Side chain changes in a minibinder against a Methanomicrobiales acylphosphatase

Target acylphosphatase: MRIRGTIIIRGVVQGVGFRPFVYAKAREFGITGTVKNLGSEVEIHAFGDRFEEFLEAVSRGTLLSHIDSVDVQDLRDNPPDTFTILESGSGSLSGFIPADIGTCDDCVADMFAPGGR

Starting minibinder, 73 residues: SRYLVEYLARARSRRELERRARILLRRYGIPSEDILNYVANAINREKDERRKRRLERVFDIVYPFFMREQRNQ

Modelled complex:
Amino acid sequence: MRIRGTIIIRGVVQGVGFRPFVYAKAREFGITGTVKNLGSEVEIHAFGDRFEEFLEAVSRGTLLSHIDSVDVQDLRDNPPDTFTILESGSGSLSGFIPADIGTCDDCVADMFAPGGR
Amino acid sequence: SRYLVEYLARARSRRELERRARILLRRYGIPSEDILNYVANAINREKDERRKRRLERVFDIVYPFFMREQRNQ
């Protein structure tokens, strides 16, 4: 019975909400670790007593994903206390989020609807 | 990134939260995965347990909402 591992998932798993899906399953099963895009694959480091249930759940994927293969390898790292989505390039989203979006709840509709629609 | 998470977290109802999430997705063009990644990272950084549970509730509402939005269009 495995309680930790590195899970490598290959397929159509980028840009389809796969990493948030993995995060949601980690919270469901009390799994700590990380998930990261590695280009053509997703790498998950997972620790917890319900590892096998977590593995089964993420291996099923979502409606938008298509999983070609799942490999599980040994993991020697110390368990973290959270499950973290790791980003490729920490600043990739900073240019897309307007600085003022969180300061005026009523103004958001005006920004998207010219003329105060 | 902090502004996006605050915008979602200030919603006072599930319906308002979903409306705000739709605005980020449809009007601002922010990919749903990126929105959810920002919320998840905010949960991990949050030291206040009450605020952390608030952000977890945001994730738990927005994630299924985005999955429904993708299936419907």

The site centred on a target helix carrying R19, P20, F21, Y23, A24 and R27. Nearby were a loop around G15 to G17, a strand from F83 to I85, and a stretch from I97 to F112. In the starting model, binder helices 3 and 4 covered the central helix, with helix 3 also reaching the strand, while helices 1 and 2 faced the I97 to F112 stretch.

All structures and binding outcomes here were computed, and none was measured. Each variant was compared with the parent, meaning the best design up to that point, and its changes were kept only if it became the new parent. Changes always refer to binder residues.

1. D34V+L36M+A40Y was predicted to impair binding severely. In helix 3 of the parent, L36 lay against target P20 and A40 against target Y23 and I85, while D34 had no lasting contact. The variant could not be placed reliably on the target. A tyrosine may have been too large for the alanine's space, but the changes were not tested separately.

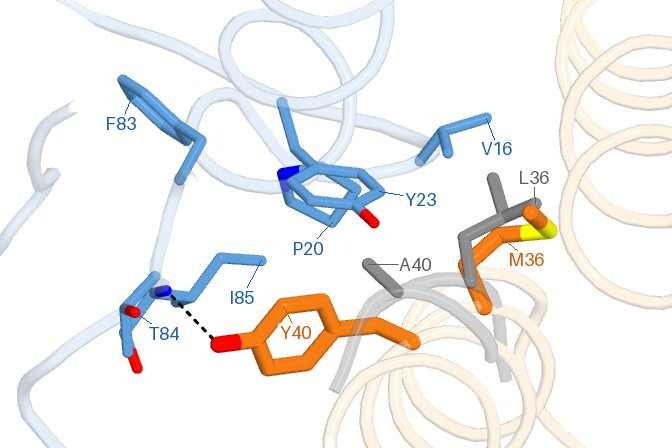
A40Y and L36M near target P20, Y23 and I85, with old side chains in gray, new ones in orange and target residues in blue. Only one of the repeated predictions is pictured each time, with dashes for its possible hydrogen bonds; some don't hold up in repeat predictions, and the text doesn't count them.

2. For N44F, the predicted effect was negative. Binder N44 had hydrogen bonded to target T84 and the backbone of target F83, and with phenylalanine no dependable pose emerged. The ring is bulkier and cannot make those side chain hydrogen bonds, which suggested that this strand edge suited a small polar partner.

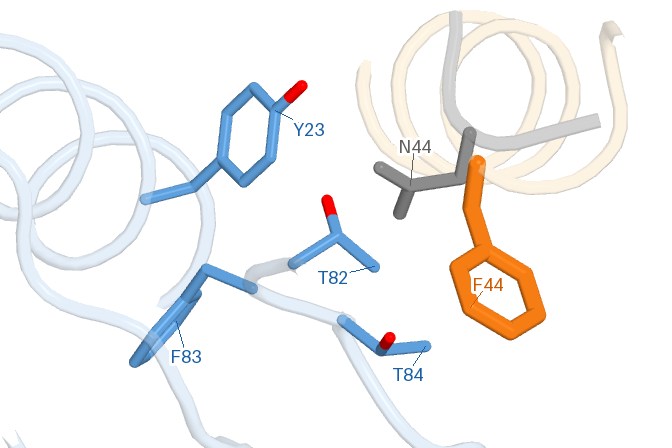
N44F beside target T82, F83 and T84.

3. L4F+F59R was predicted to diminish binding sharply. Binder L4 had only grazed target I97 and I101, whereas F59 in helix 4 rested across target P20, Y23 and A24. The variant's placement was uncertain. Putting a charge on that largely nonpolar patch was the likelier problem, although L4F may have contributed.

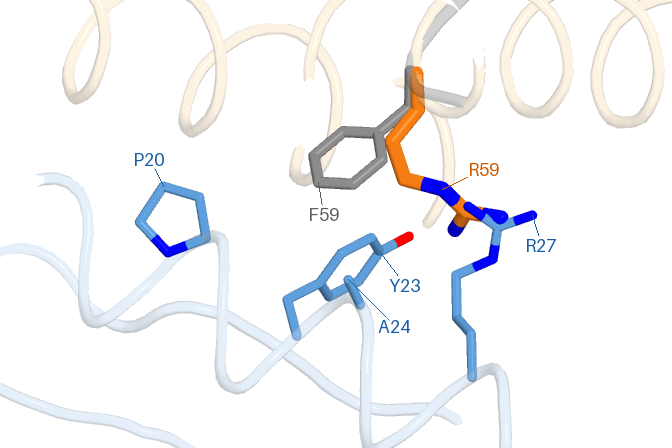
F59R with target P20, Y23, A24 and R27, the variant overlaid on the earlier design's pose.

4. Y7W+I23K was predicted to be neutral. Tryptophan kept the tyrosine's contact with target I101, but lysine gave up the isoleucine's packing on target V108 and F112. Binder E33 also lost touch with target G17, and binder A40 with target I85. These losses had little apparent cost, hinting that a hydrophobic residue at binder position 23 was dispensable.

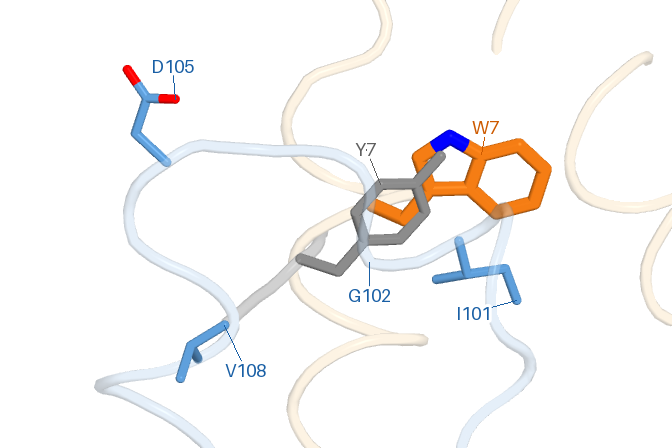
Y7W near target I101, G102, D105 and V108.

5. The predicted effect of R10D+F59E was strongly negative. Binder R10 had been just within reach of target G102 and D105, and F59 had covered target P20, Y23 and A24. No trustworthy pose remained. Aspartate could have repelled target D105, and glutamate would be a poor substitute for a nonpolar ring, so either change might have been responsible.

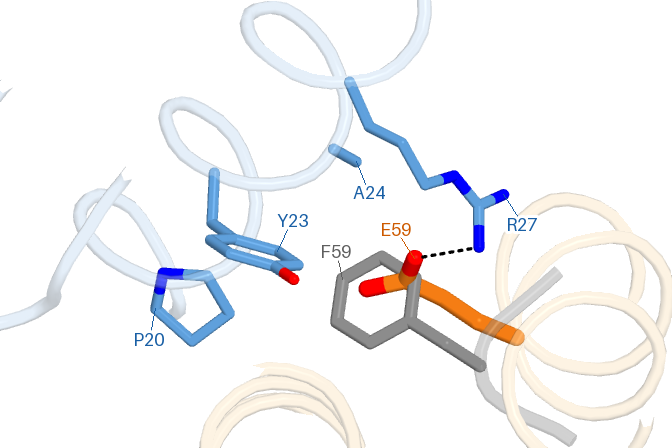
F59E facing target P20, Y23, A24 and R27.

6. N37T was predicted to improve binding, and this variant became the parent. Both the old and new helix 3 side chains packed against target I85, while binder A40 lost its contact with that residue. The contacts alone did not explain the gain. Threonine's methyl group may simply have suited an isoleucine neighbour better than asparagine's amide did.

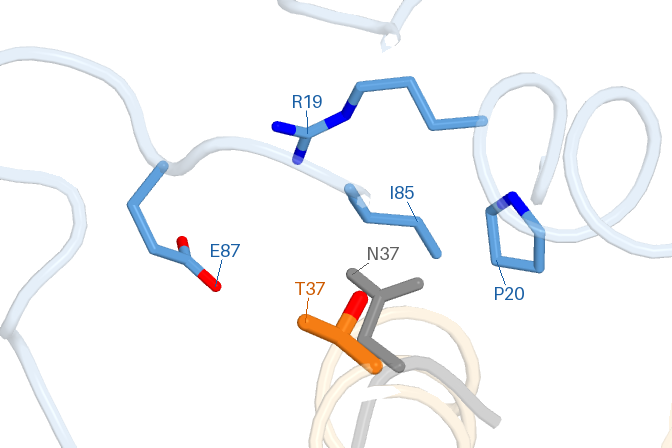
N37T with target R19, P20, I85 and E87.

7. R20F left predicted binding essentially unchanged. Neither arginine nor phenylalanine at this helix 2 position held a consistent contact with the target. The binder shifted and its Y7 reached target M111, but the added ring found no partner of its own.

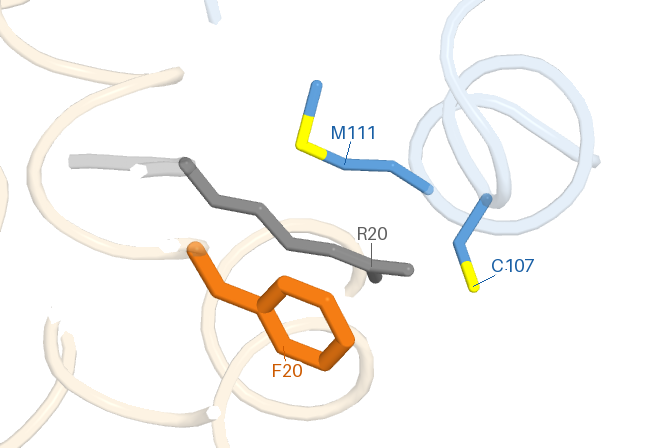
R20F with target C107 and M111.

8. L24R+Y28F was predicted to be deleterious. In the parent, binder Y28 leaned on target I101 and binder L24 brushed it. Neither replacement maintained a target contact, and as the binder moved, its L4 came away from target I97. Reduced nonpolar packing on these isoleucines was a plausible cause, though it could not be assigned to either change.

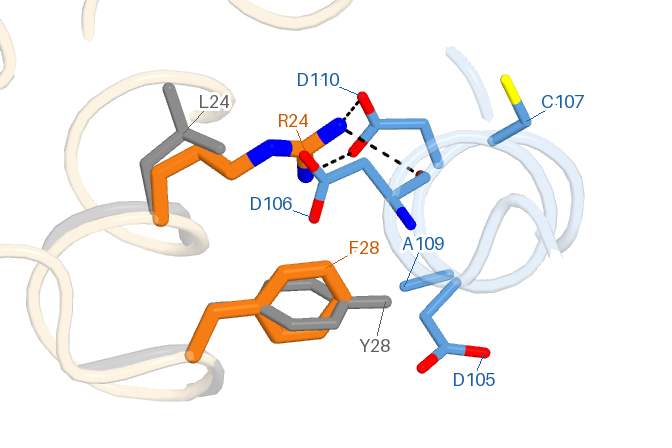
Y28F and L24R with target D105, D106, C107, A109 and D110, the old binder overlaid on the new pose.

9. R12K+F59M was predicted to impair binding greatly. Binder R12 sat in a loop with no regular target contact, and lysine preserved its charge, so suspicion fell mainly on the loss of F59 from target P20, Y23 and A24. The variant had no reliable pose. Since methionine is also hydrophobic, the patch probably needed the flat, rigid shape of a ring as well.

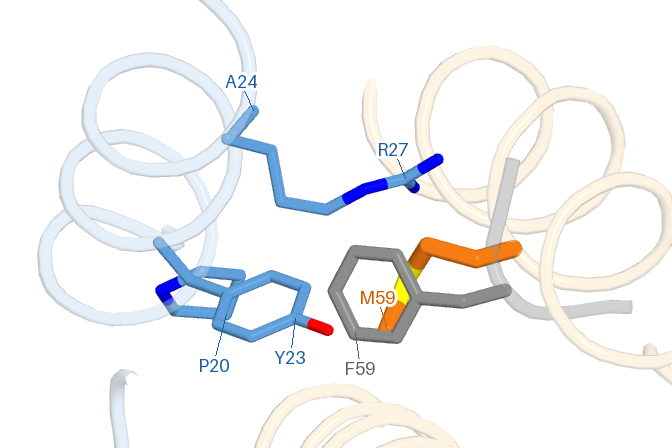
F59M against target P20, Y23, A24 and R27.

10. I23A+E33R+F59L had a large negative predicted effect. Binder I23 had no stable contact in this parent, but E33 formed a salt bridge with target R19 and packed on target P20, as did F59. The resulting complex was poorly defined. Arginine would face a like charge and leucine would cover less surface than phenylalanine, giving two possible explanations.

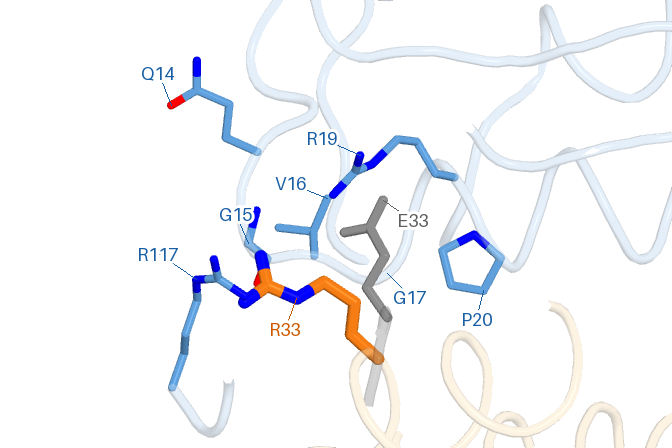
E33R near target G15, V16, G17, R19 and P20.

11. E33Y+D60A was predicted to be highly deleterious. It removed the acidic partners of target R19 and R27, which had been paired with binder E33 and D60 respectively, and no convincing pose was found. The result suggested that charge pairing along the target's central helix mattered, without showing which salt bridge mattered more.

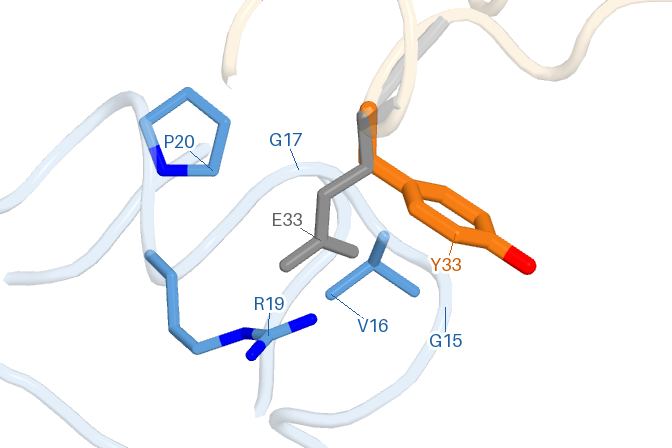
E33Y with target G15, V16, G17, R19 and P20, the variant overlaid on the earlier design's pose.

12. T37S+E56P+R71S was predicted to diminish binding. Serine still touched target I85, but proline barely reached target R27, where binder E56 had packed, and position 71 lost a faint contact with target L63. The binder moved, gaining a hydrogen bond from N41 to the target I85 backbone while its L4 and I30 left target I97. Proline may have disturbed helix 4, and losing threonine's methyl may also have cost something.

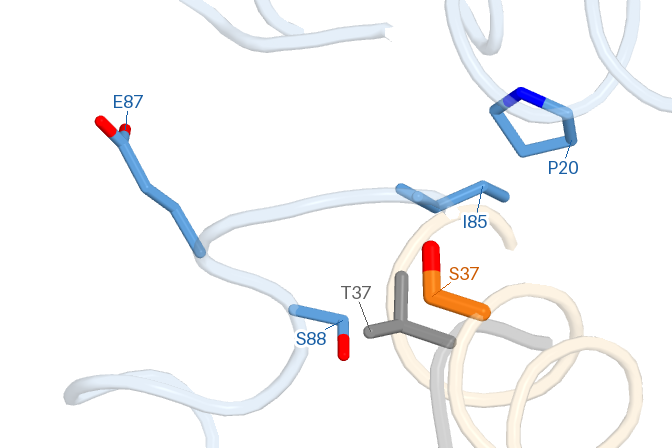
T37S near target P20, I85, E87 and S88.

13. I23V+N44T+M67E was predicted to boost binding, making it the next parent. Like the asparagine before it, binder T44 packed on target T82 and hydrogen bonded to the target F83 backbone, consistent with a preference for a small polar residue. Binder positions 23 and 67 had no persistent contacts before or after. The pose adjusted and binder N41 gained a hydrogen bond to the target I85 backbone. That may have helped, though the same bond appeared in variant 12, and no single change could be credited.

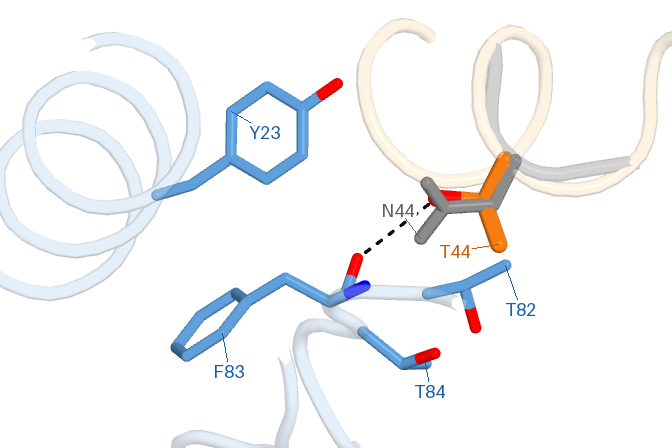
N44T with target Y23, T82, F83 and T84, the old binder overlaid on the new pose.

14. For Y3M+S32A the predicted effect was positive, and both changes were carried forward. Binder Y3 had only skimmed target I97 in the parent, whereas methionine settled against target G102. At the start of helix 3, alanine packed on target V16, where serine had made no lasting contact. With the accompanying shift, binder Y7 met target V108, binder V23 met target F112, and binder R10 formed a salt bridge with target D105. The gain may have come from this broader fit, but the changes were not separated.

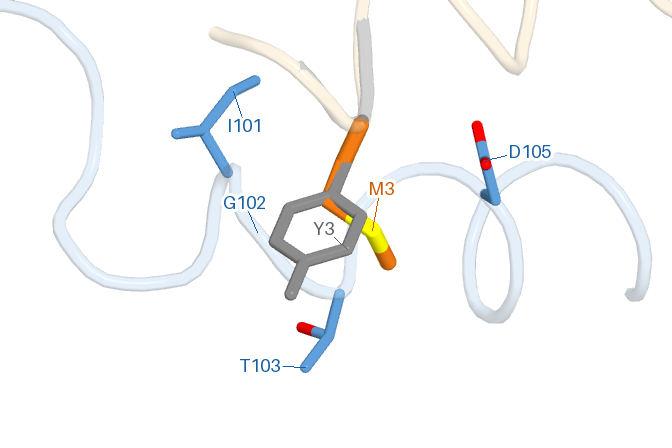
Y3M near target I101, G102, T103 and D105, the old binder overlaid on the new pose.

15. D34E made no appreciable difference to predicted binding. The longer acid just reached target L93, whereas aspartate had no settled partner. The pose shifted, separating binder R10 from target D105 and binder V23 from target F112, so neither contact appeared essential.

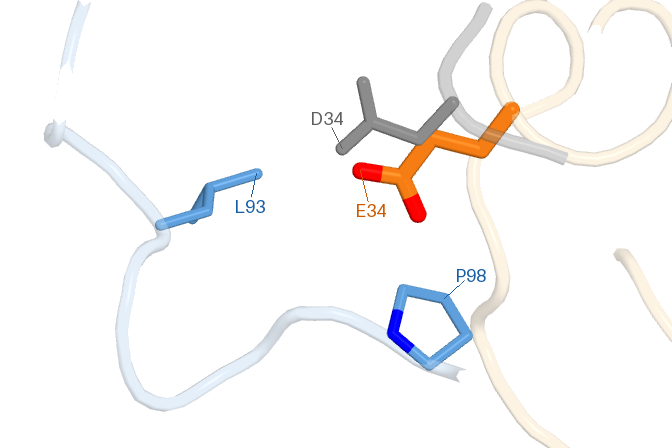
D34E with target L93 and P98.

16. V23I+N41Q+R71A was predicted to be neutral. Glutamine kept the asparagine's hydrogen bond to the target I85 backbone, isoleucine lost the valine's contact with target F112, and binder position 71 was free of steady contacts either way. As the binder moved, its M3, Y7 and Y28 picked up target I97, I101 and P98, respectively, while contacts with target V108 and D105 were lost. These alternative arrangements seemed about equally acceptable.

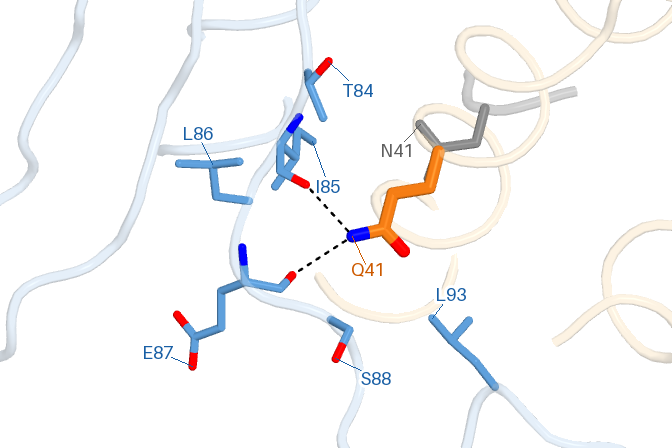
N41Q alongside target T84, I85, L86 and E87.

17. With V23I+N41Q alone, predicted binding again stayed level. The hydrogen bond to the target I85 backbone survived and the contact with target F112 disappeared. Binder A40 and T44 added packing on target I85 and T84, with no net benefit. Either amide appeared able to serve the strand from binder position 41.

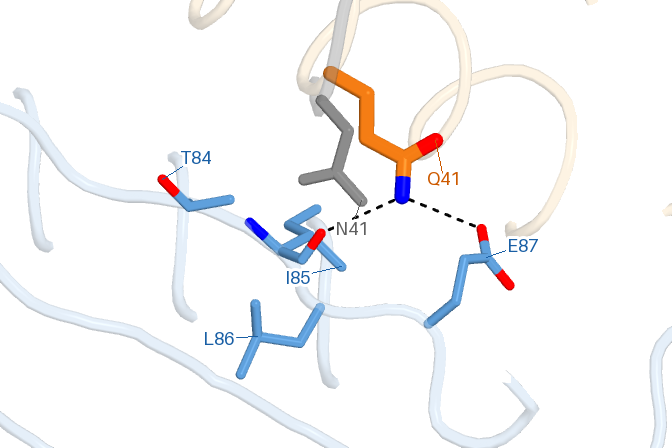
N41Q next to target T84, I85, L86 and E87.

18. The predicted effect of V23I+Q70A was negligible. Isoleucine once more missed target F112, and alanine in helix 4 retained only a trace of the glutamine's contact with target G15. Binder R10 also lost target D105, and binder Y28 lost target V108. These outlying contacts seemed to contribute little.

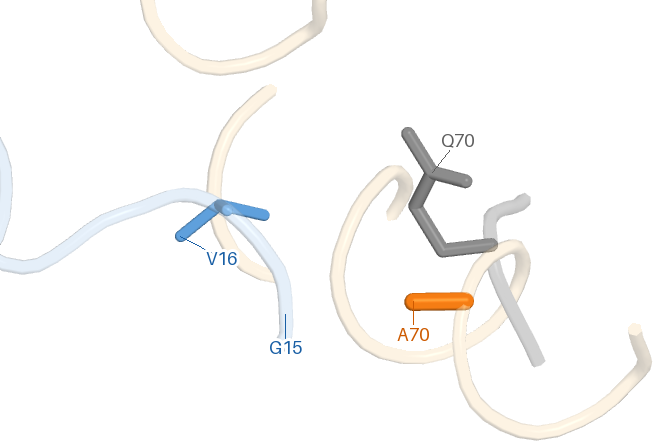
Q70A near target G15 and V16.

19. R19Q+F59Y+Q70E was predicted to impair binding. Binder position 19 lost a slight contact with target F112, and E70 stayed on target G15. Tyrosine at position 59 still packed on target P20 and Y23 and hydrogen bonded to the P20 backbone, but it no longer touched target A24. Binder Y28 traded target V108 for P98. The hydroxyl may have displaced the ring from its best nonpolar fit, although the accompanying changes also made the binder more negative.

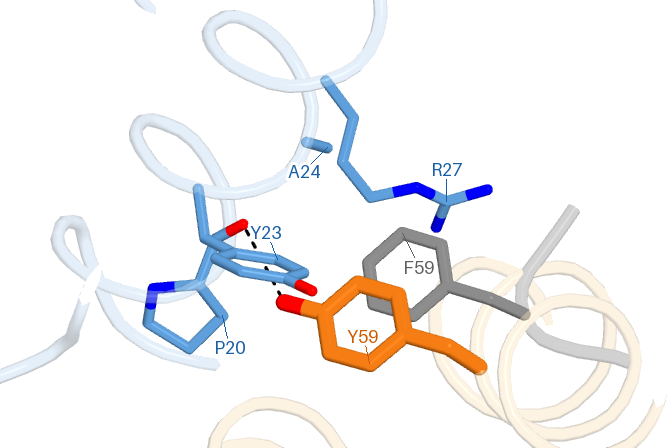
F59Y with target P20, Y23, A24 and R27.

The best design overall was variant 14, which carried Y3M+I23V+S32A+N37T+N44T+M67E. It was predicted to bind far better than the starting design, and its interface was modelled with confidence.

Final minibinder: SRMLVEYLARARSRRELERRARVLLRRYGIPAEDILTYVANAITREKDERRKRRLERVFDIVYPFFEREQRNQ

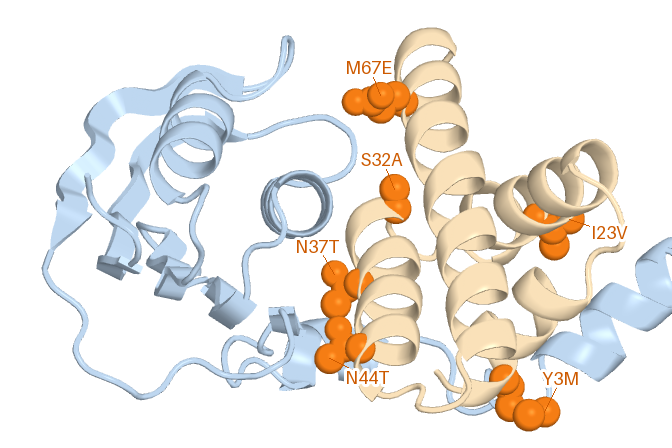
The final complex, with the target in pale blue, the binder in pale orange and side chains that differ from the start as orange spheres.

For this target, the predictions favored nonpolar cover over the central helix, above all phenylalanine at binder position 59 on target P20, Y23 and A24. Every variant that replaced it fared worse, and only the tyrosine version kept a credible pose, although each also carried other changes. Binder L36, A40, I43 and Y63 completed that cover in the final model. Acidic residues at binder positions 33 and 60, paired with target R19 and R27, also looked worth keeping.

Along the target strand, the predictions favored compact residues with hydrogen bonding ability: threonine at binder position 37 against I85, asparagine or glutamine at 41 for the I85 backbone, and threonine or asparagine at 44 for the F83 backbone. N37T was the only change predicted to be beneficial on its own. Methionine at position 3 and alanine at 32 were favored as a pair, resting on target G102 and V16. Contacts with target D105, V108 and F112 could come and go at little predicted cost.

The predictions argued against a bulky ring at binder position 44 and, less directly because other changes came with them, against a large residue at 40, a charged or nonaromatic residue at 59, proline at 56, and removing the acids that faced the target's arginines.